# Reading the interface of a minibinder against a DUF3783 protein

The surface this binder covers spans helices, strands and loops of a DUF3783 domain-containing protein from Spirochaetales. It mixes methionines and aromatic rings with small polar residues and charges of both signs. The binder is a helical miniprotein of 94 residues.

Target sequence, possibly a single domain of the protein: MNNPVIVMHGFTHEQMISIMRAAKAAAKEAGVDPLSIAFSSSTPTNMEWKLKDLIAEVREEHEYMKKNPPNGGRVV

Starting binder: MSVSEKARELGKEIKNHIEFIQEYQPSFDFSDFPRDAIEKLAKVDGDIEERISLLKQAIEGLEVLLKATGMIRTRDLLERAKKLLEEVEEELSQ

Folding the sequences together gives this model.
């Protein structure tokens, strides 16, 4: 299983938000689950990594967030 | 860059990070995140005690967020907030 990864570098915050929306919409039209896409932006930390390590980390973060939702099950 | 400017920039970056997560994971629950404190931190000016209070709230929020997200960006923001709090507290003690 290999979730698609999108890493953004050089965009403003508002541009990143717009691009994520567009990518999710395009993915849905192409038959890709928009929630399966692992998104990230560059940080000072990850700019130092080899590409393969960055991809692996972004996929790991995505899977972690799926398994550990905050306040999961706390409903009013 | 002054401590006050660092605090405002940190607040803006935390706010942007929350918005990124909301777009990335729309079901993510932010009900316990101190949004009001982050908005104030992004606009804080000269009051040193207010800066300390807002930074402490941001740190508490970021610690919870880091446990929930595991994201590198969250960890980087948390470390920056802790370092800045130390700087501000040292200013107060002088």
């Amino acid at each position: 299983m290999n979730n698609p990864v999108i890493v953004m570098h050089g965009f403003t915050h508002e541009q990143m938000i717009s691009i994520m929306r567009a990518a999710k919409a395009a993915a849905k039209e192409a038959g890709v689950d928009p929630l399966s896409i692992a998104f990230s932006s560059s940080t000072p930390t990850n700019m130092e990594w080899k590409l393969k390590d960055l991809i692996a980390e972004v996929r790991e973060e995505h899977e972690y967030m799926k398994k550990n939702p905050p306040n999961g099950g706390r409903v009013v | 860059m002054s401590v006050s400017e660092k605090a405002r920039e940190l607040g803006k970056e935390i706010k942007n990070h929350i918005e990124f997560i909301q777009e990335y994971q729309p079901s993510f629950d932010f009900s316990d995140f101190p949004r009001d404190a982050i908005e104030k931190l992004a606009k804080v000016d000269g009051d040193i005690e207010e800066r300390i209070s807002l930074l402490k709230q941001a740190i508490e929020g970021l610690e919870v967020l880091l446990k929930a997200t595991g994201m590198i960006r969250t960890r980087d923001l948390l470390e920056r907030a802790k370092k800045l709090l130390e700087e501000v507290e040292e200013e107060l003690s002088q």

Every complex described here is modelled, and every effect on binding is calculated from those models rather than measured. Each trial alters the incumbent, the best design so far, and is compared with it. Residues belong to the binder unless identified as the target's.

## The loops and the first helix

Trial 1. What happens with glutamine in place of Asp29 and arginine in place of Gly70? Both sit in loops: Asp29 grazes target Pro70 and Asn71, and Gly70 grazes target Glu57, Glu61 and Tyr64.

Prediction: Binding is improved, and both swaps enter the incumbent. Gln29 stays peripheral, while Arg70 rests against target Tyr64. That contact may help, as may removing the charge at position 29, but the trial cannot separate them.

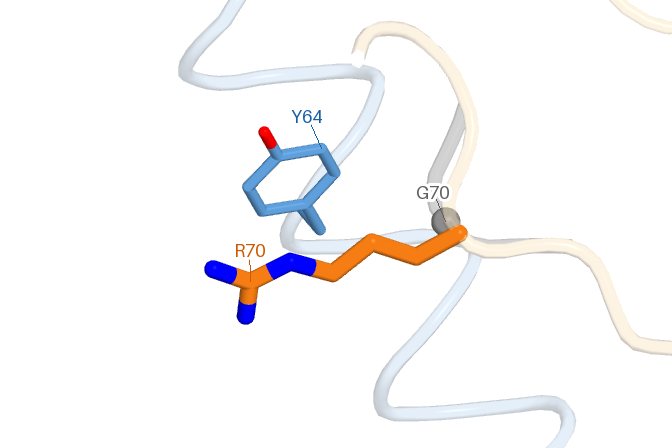
Arginine (orange) in place of Gly70 (gray), with target Tyr64 (blue). Each close-up shows one of several predicted models, with close polar atoms joined by dashes; a bond that most other predictions lack is treated as absent in the text.

Trial 2. What follows from isoleucine in place of Phe20 and phenylalanine in place of Gln29? Phe20, on helix 1, nestles against target Met8, Met20, Phe39 and Ser40; Gln29 only skims the target.

Prediction: A large loss. Ile20 meets target His13, Ile17 and Met20 but misses the strand residues, and Phe29 makes only glancing contacts. Isoleucine is probably too short to fill the ring's space.

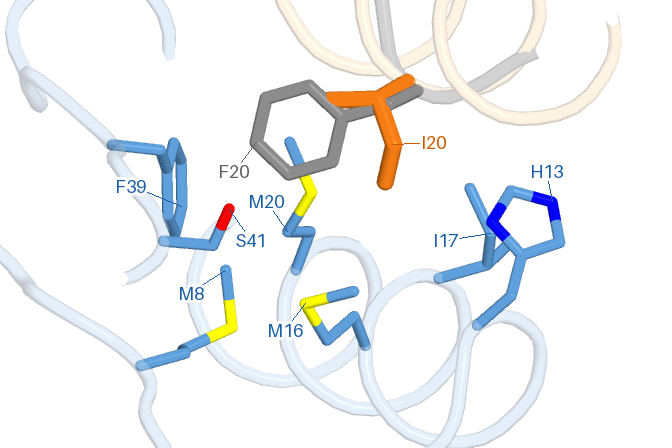
Isoleucine in place of Phe20, with target Met8, His13, Ile17, Met20 and Phe39.

Trial 3. How does the design fare with alanine in place of Ser31 and phenylalanine in place of Arg70? Loop residue Ser31 brushes target Val76, and Arg70 lies on target Tyr64.

Prediction: Modelled binding is reduced. Phe70 still lies on target Tyr64, and Ala31 has no lasting partner. These small contact changes do not explain the loss.

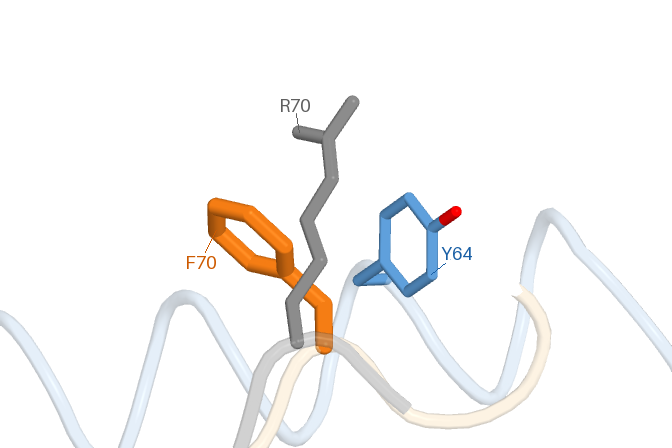
Phenylalanine in place of Arg70, beside target Tyr64.

Trial 4. What about isoleucine in place of Phe20 with tyrosine in place of Asp32? Phe20 reaches the target's strands, while loop residue Asp32 hardly meets target Val75 and Val76.

Prediction: Computed binding is greatly reduced. Ile20 touches only the target's helical His13, Met16 and Ile17, and Tyr32 remains marginal. Binder Arg73 also loses its hydrogen bonds to target Ser41 and Ser42. The swap shared with trial 2 is the likeliest cause.

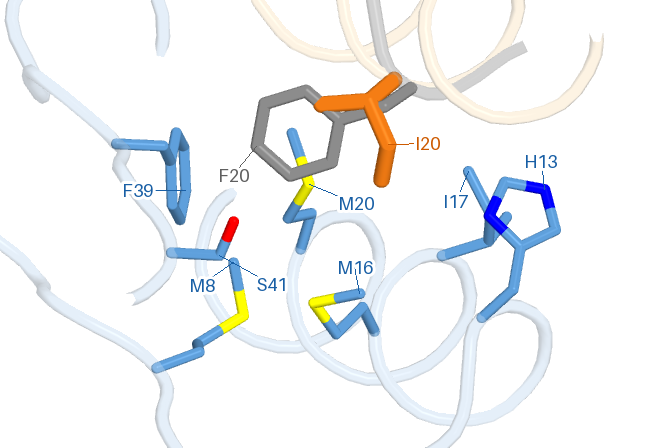
Isoleucine in place of Phe20, among target Met8, His13, Met16, Ile17 and Phe39.

Trial 5. What comes of lysine in place of Glu19 and isoleucine in place of Met71? Glu19, on helix 1, hydrogen-bonds to target His13, and loop residue Met71 presses against target Glu61 and Met65.

Prediction: The pair brings a loss. Lys19 gives up the hydrogen bond, and Ile71 keeps target Met65 but loses target Glu61. Either the missing acceptor or the shorter, branched side chain could be responsible.

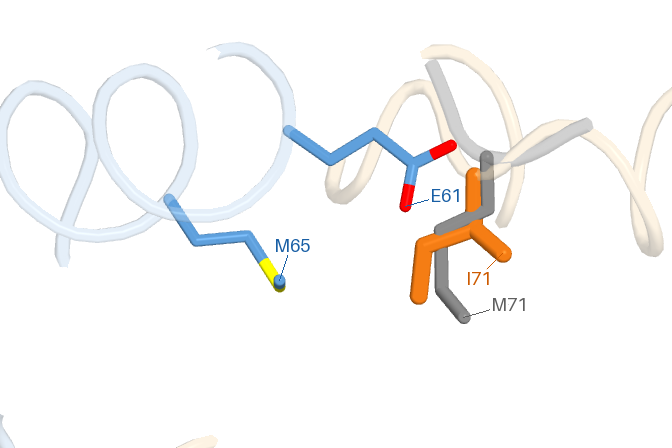
Isoleucine in place of Met71, with target Glu61 and Met65.

Trial 6. What is the effect of methionine in place of Phe20 and isoleucine in place of Met71? Phe20 touches target Met8, Met20, Phe39 and Ser40, and Met71 touches target Glu61 and Met65.

Prediction: Binding is reduced in the model. Binder Met20 settles on target His13, Met16 and Met20, away from the strands, while Ile71 keeps both partners this time. Binder Tyr24 loses its hydrogen bond to target His62. A flexible chain may be a poor substitute for the ring, though Ile71 may also contribute.

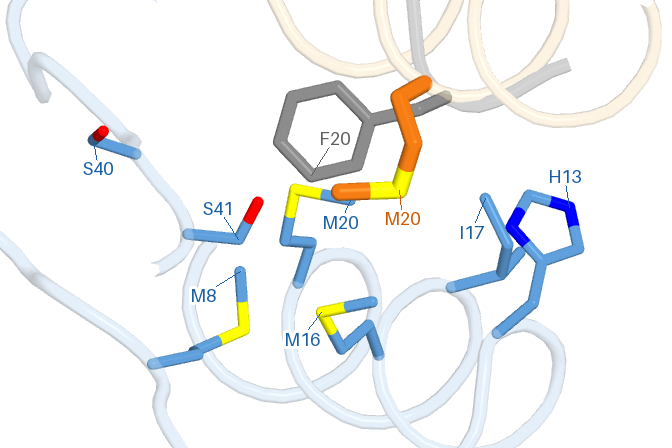
Methionine in place of Phe20, with target Met8, His13, Met16, Met20 and Ser40.

## Along the target's strand and the adjoining loop

Trial 7. What changes with leucine in place of Asn16 and histidine in place of Arg73? Asn16, on helix 1, leans on target His13. Arg73, on helix 4, touches target Thr43 and hydrogen-bonds to target Ser41 and the backbone of target Ser42.

Prediction: A loss results. Leu16 retains target His13 and His73 retains target Thr43, but the hydrogen bonds disappear. Histidine plausibly lacks the reach to make them, although a cost from Leu16 cannot be excluded.

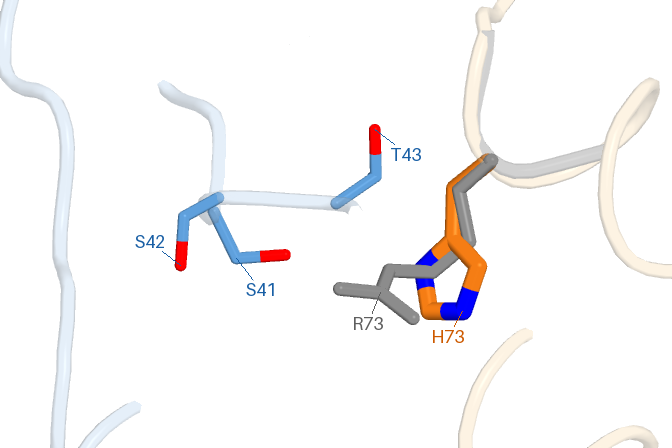
Histidine in place of Arg73, with target Ser41, Ser42 and Thr43.

Trial 8. What happens with lysine in place of Tyr24 and valine in place of Ile72? Tyr24, on helix 1, lies against target Ala38, Phe39 and His62, with a hydrogen bond to that histidine and a backbone one to target Lys24. Ile72, on helix 4, contacts target Thr43, Thr45, Trp49 and Glu57 and has a backbone hydrogen bond to target Glu61.

Prediction: A gain, and both swaps are carried forward. Binder Lys24 forms a salt bridge with target Glu61, hydrogen-bonds to the backbone of target Phe39 and runs alongside target Met65. Val72 keeps the target's two threonines and Trp49. Elsewhere, Glu23 regains a salt bridge with target Lys24, and Pro26 meets target Leu35. Lysine's charged tip seems well matched to the acid and backbone nearby, but valine's share is not isolated.

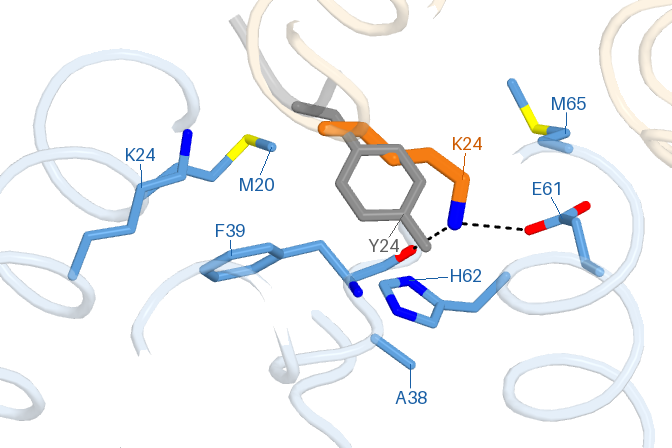
Lysine in place of Tyr24, with target Ala38, Phe39, Glu61, His62 and Met65.

## Around target Met65 and the rim

Trial 9. What follows from proline in place of Met1 and glycine in place of Val64? Neither the chain's first residue nor Val64, on helix 3, has a consistent target contact.

Prediction: Binding is unchanged, and the incumbent stays. Neither new residue engages the target, which probably explains the indifference.

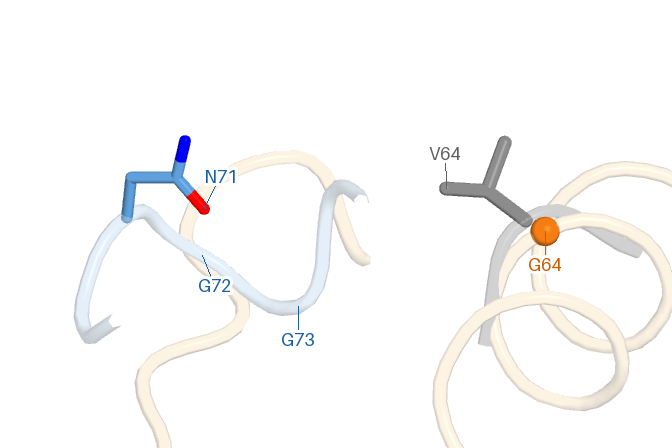
Glycine in place of Val64, with target Asn71, Gly72 and Gly73.

Trial 10. How does the design respond to tryptophan in place of Lys24 and glutamine in place of Pro34? Binder Lys24 links target Glu61, Met65 and the Phe39 backbone; Pro34, in a loop, has no regular partner.

Prediction: The computed loss is large. Trp24 covers target Ala38, Phe39, His62 and Met65 and hydrogen-bonds to target His62 and the Ile37 backbone, while Gln34 reaches target Val75. However, the salt bridge is gone, and Phe28 leaves target Met65. Together with trial 8, this suggests that position 24 suits a slender cation better than an aromatic ring, though removing the proline may matter too.

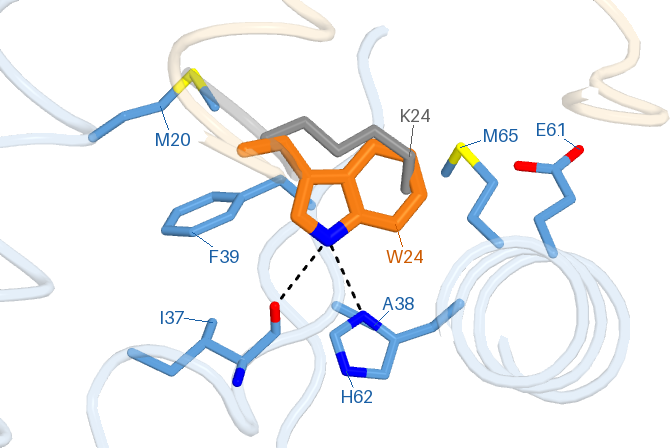
Tryptophan in place of Lys24, with target Ile37, Phe39, Glu61, His62 and Met65.

Trial 11. What about histidine in place of Gln25 and tryptophan in place of Phe30? In this loop, Gln25 touches target Met65, and Phe30 makes no persistent contact.

Prediction: There is no appreciable change, so neither swap is kept. His25 touches target His62 and Met65, and Trp30 finds target Pro70. Added contacts evidently need not yield a predicted gain.

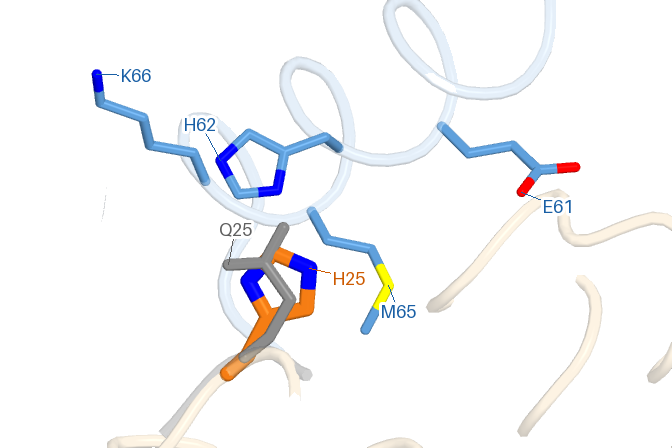
Histidine in place of Gln25, with target Glu61, His62, Met65 and Lys66.

Trial 12. What comes of tyrosine in place of both Ile21 and Ala68? Ile21, on helix 1, grazes target Met65; Ala68, on helix 3, grazes target Tyr64 and Met65.

Prediction: Expected binding is sharply reduced. Tyr21 now sits on target Met65 and Tyr68 on target Pro69 and Pro70, while Phe28 loses its hold on that methionine. The two rings may crowd the binder's own packing.

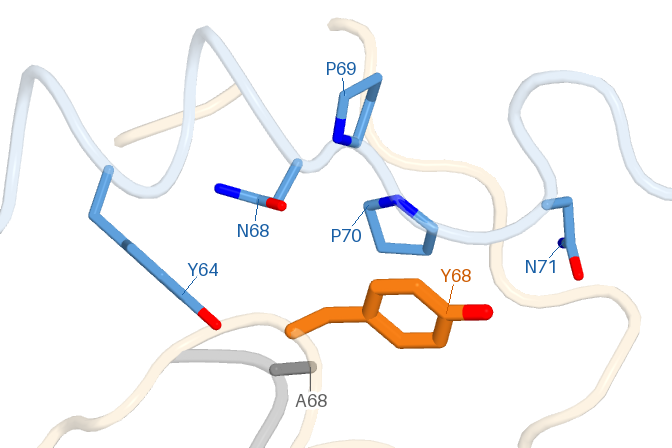
Tyrosine in place of Ala68, with target Tyr64, Pro69 and Pro70.

## The loop facing target Tyr64 and the binder's helices

Trial 13. What is the effect of isoleucine in place of Phe20 and proline in place of Arg70? In this incumbent, Phe20 contacts target Met8, Met20, Ser40 and Ser41, and Arg70 contacts target Tyr64.

Prediction: This pair gives a large loss. Pro70 stays on target Tyr64, but Ile20 again trades the strands for target His13 and Ile17. The recurring pattern implicates the missing ring, without clearing proline.

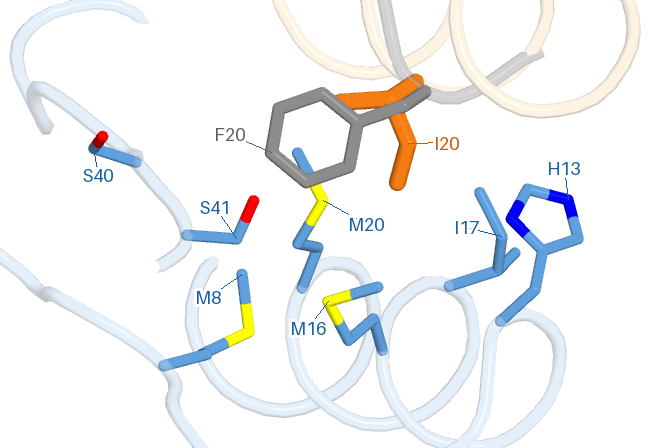
Isoleucine in place of Phe20, with target Met8, His13, Ile17, Met20, Ser40 and Ser41.

Trial 14. What happens with glycine in place of both Val64 and Arg70? Val64 has no stable target partner, while Arg70 rests on target Tyr64.

Prediction: Modelled binding is essentially unchanged, and the incumbent stands. Gly64 remains out of contact, and Gly70 only skims the target. Since Gly64 also appears harmless in trial 9, Arg70 seems dispensable here, which cautions against crediting it for trial 1.

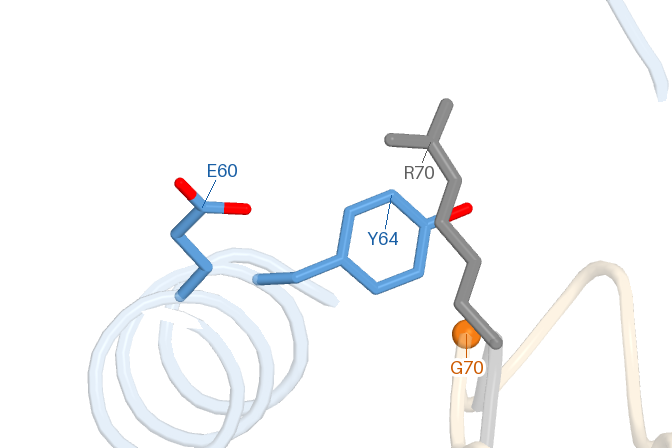
Glycine in place of Arg70, with target Glu60 and Tyr64.

Trial 15. What follows from leucine in place of Asn16 and isoleucine in place of Arg70? The old residues touch target His13 and Tyr64, respectively.

Prediction: Binding is reduced. Leu16 keeps target His13, and Ile70 spreads over target Glu60, Glu61 and Tyr64, so their contacts offer no clear explanation. Leu16 also features in the loss in trial 7, hinting that position 16 prefers a polar residue.

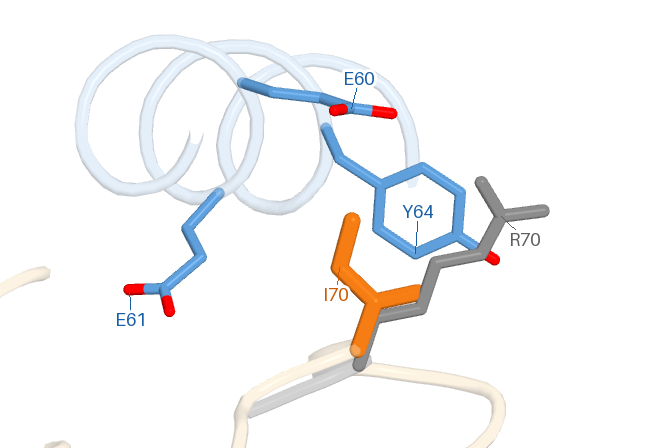
Isoleucine in place of Arg70, with target Glu60, Glu61 and Tyr64.

Trial 16. How does the design fare with leucine in place of both Glu60 and Arg70? Binder Glu60, on helix 3, has no sustained target contact, and Arg70 leans on target Tyr64.

Prediction: Computed binding holds level, and the incumbent is retained. Leu60 stays off the target, and Leu70 takes over the contact with target Tyr64. Position 70 apparently needs no positive charge.

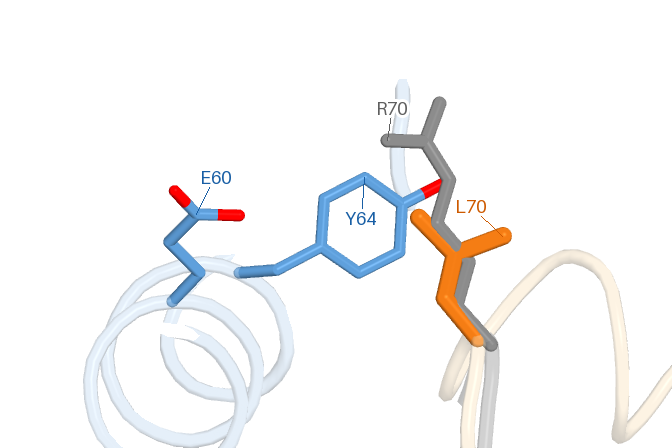
Leucine in place of Arg70, with target Glu60 and Tyr64.

Trial 17. What changes with lysine in place of Glu23 and methionine in place of Val72? Glu23, on helix 1, lies across target Ile17 and Met20 and forms salt bridges with target Arg21 and Lys24. Val72 sits against target Thr43, Thr45 and Trp49.

Prediction: A large loss follows. Lys23 forfeits both salt bridges and puts a positive charge beside target Arg21. Met72 shifts from the threonines to target Asn46, Leu54 and Glu57, keeping target Trp49. Charge repulsion is a likely cause, and the longer methionine may add to it.

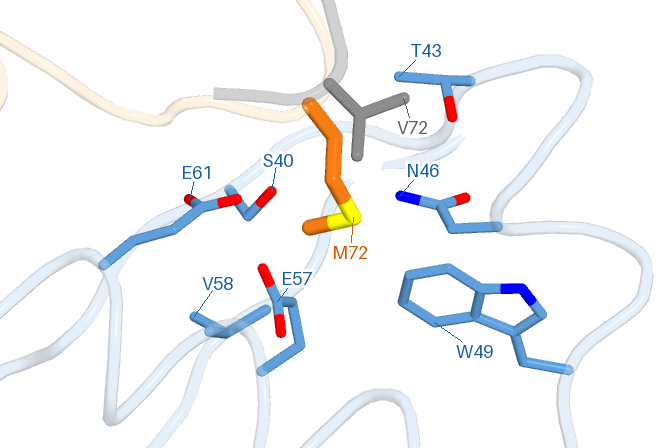
Methionine in place of Val72, with target Thr43, Asn46, Trp49, Glu57 and Glu61.

## The whole interface

The best design is the incumbent from trial 8, carrying Lys24, Gln29, Arg70 and Val72. Its predicted binding is greatly improved over the start, and its interface is modelled with confidence.

Final binder: MSVSEKARELGKEIKNHIEFIQEKQPSFQFSDFPRDAIEKLAKVDGDIEERISLLKQAIEGLEVLLKATRMVRTRDLLERAKKLLEEVEEELSQ

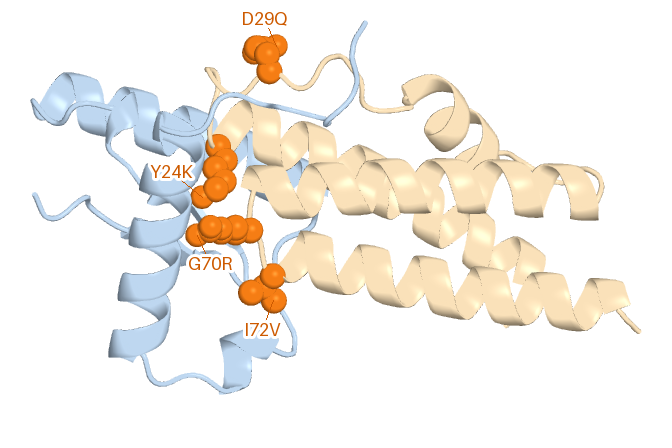
The final complex, with the target pale blue, the binder pale orange and side chains that differ from the start as orange spheres.

The predictions favor an interface carried by helix 1. The best-supported feature is phenylalanine at position 20, reaching target Met8 and the strand around target Ser40. Beside it, they favor an acid at 23 facing target Arg21 and Lys24, and lysine at 24 facing target Glu61 and the Phe39 backbone.

Because the swaps come in pairs, each preference is an inference, and the others are more tentative: asparagine at 16 and glutamate at 19 by target His13, methionine at 71 on target Met65, a compact hydrophobic residue at 72 against target Trp49, and arginine at 73 reaching the backbone of target Ser42. Position 70 accepts arginine, glycine or leucine. The predictions disfavor isoleucine or methionine at 20, a positive charge at 23, aromatic rings at 24, and bulky rings at 21 and 68 together.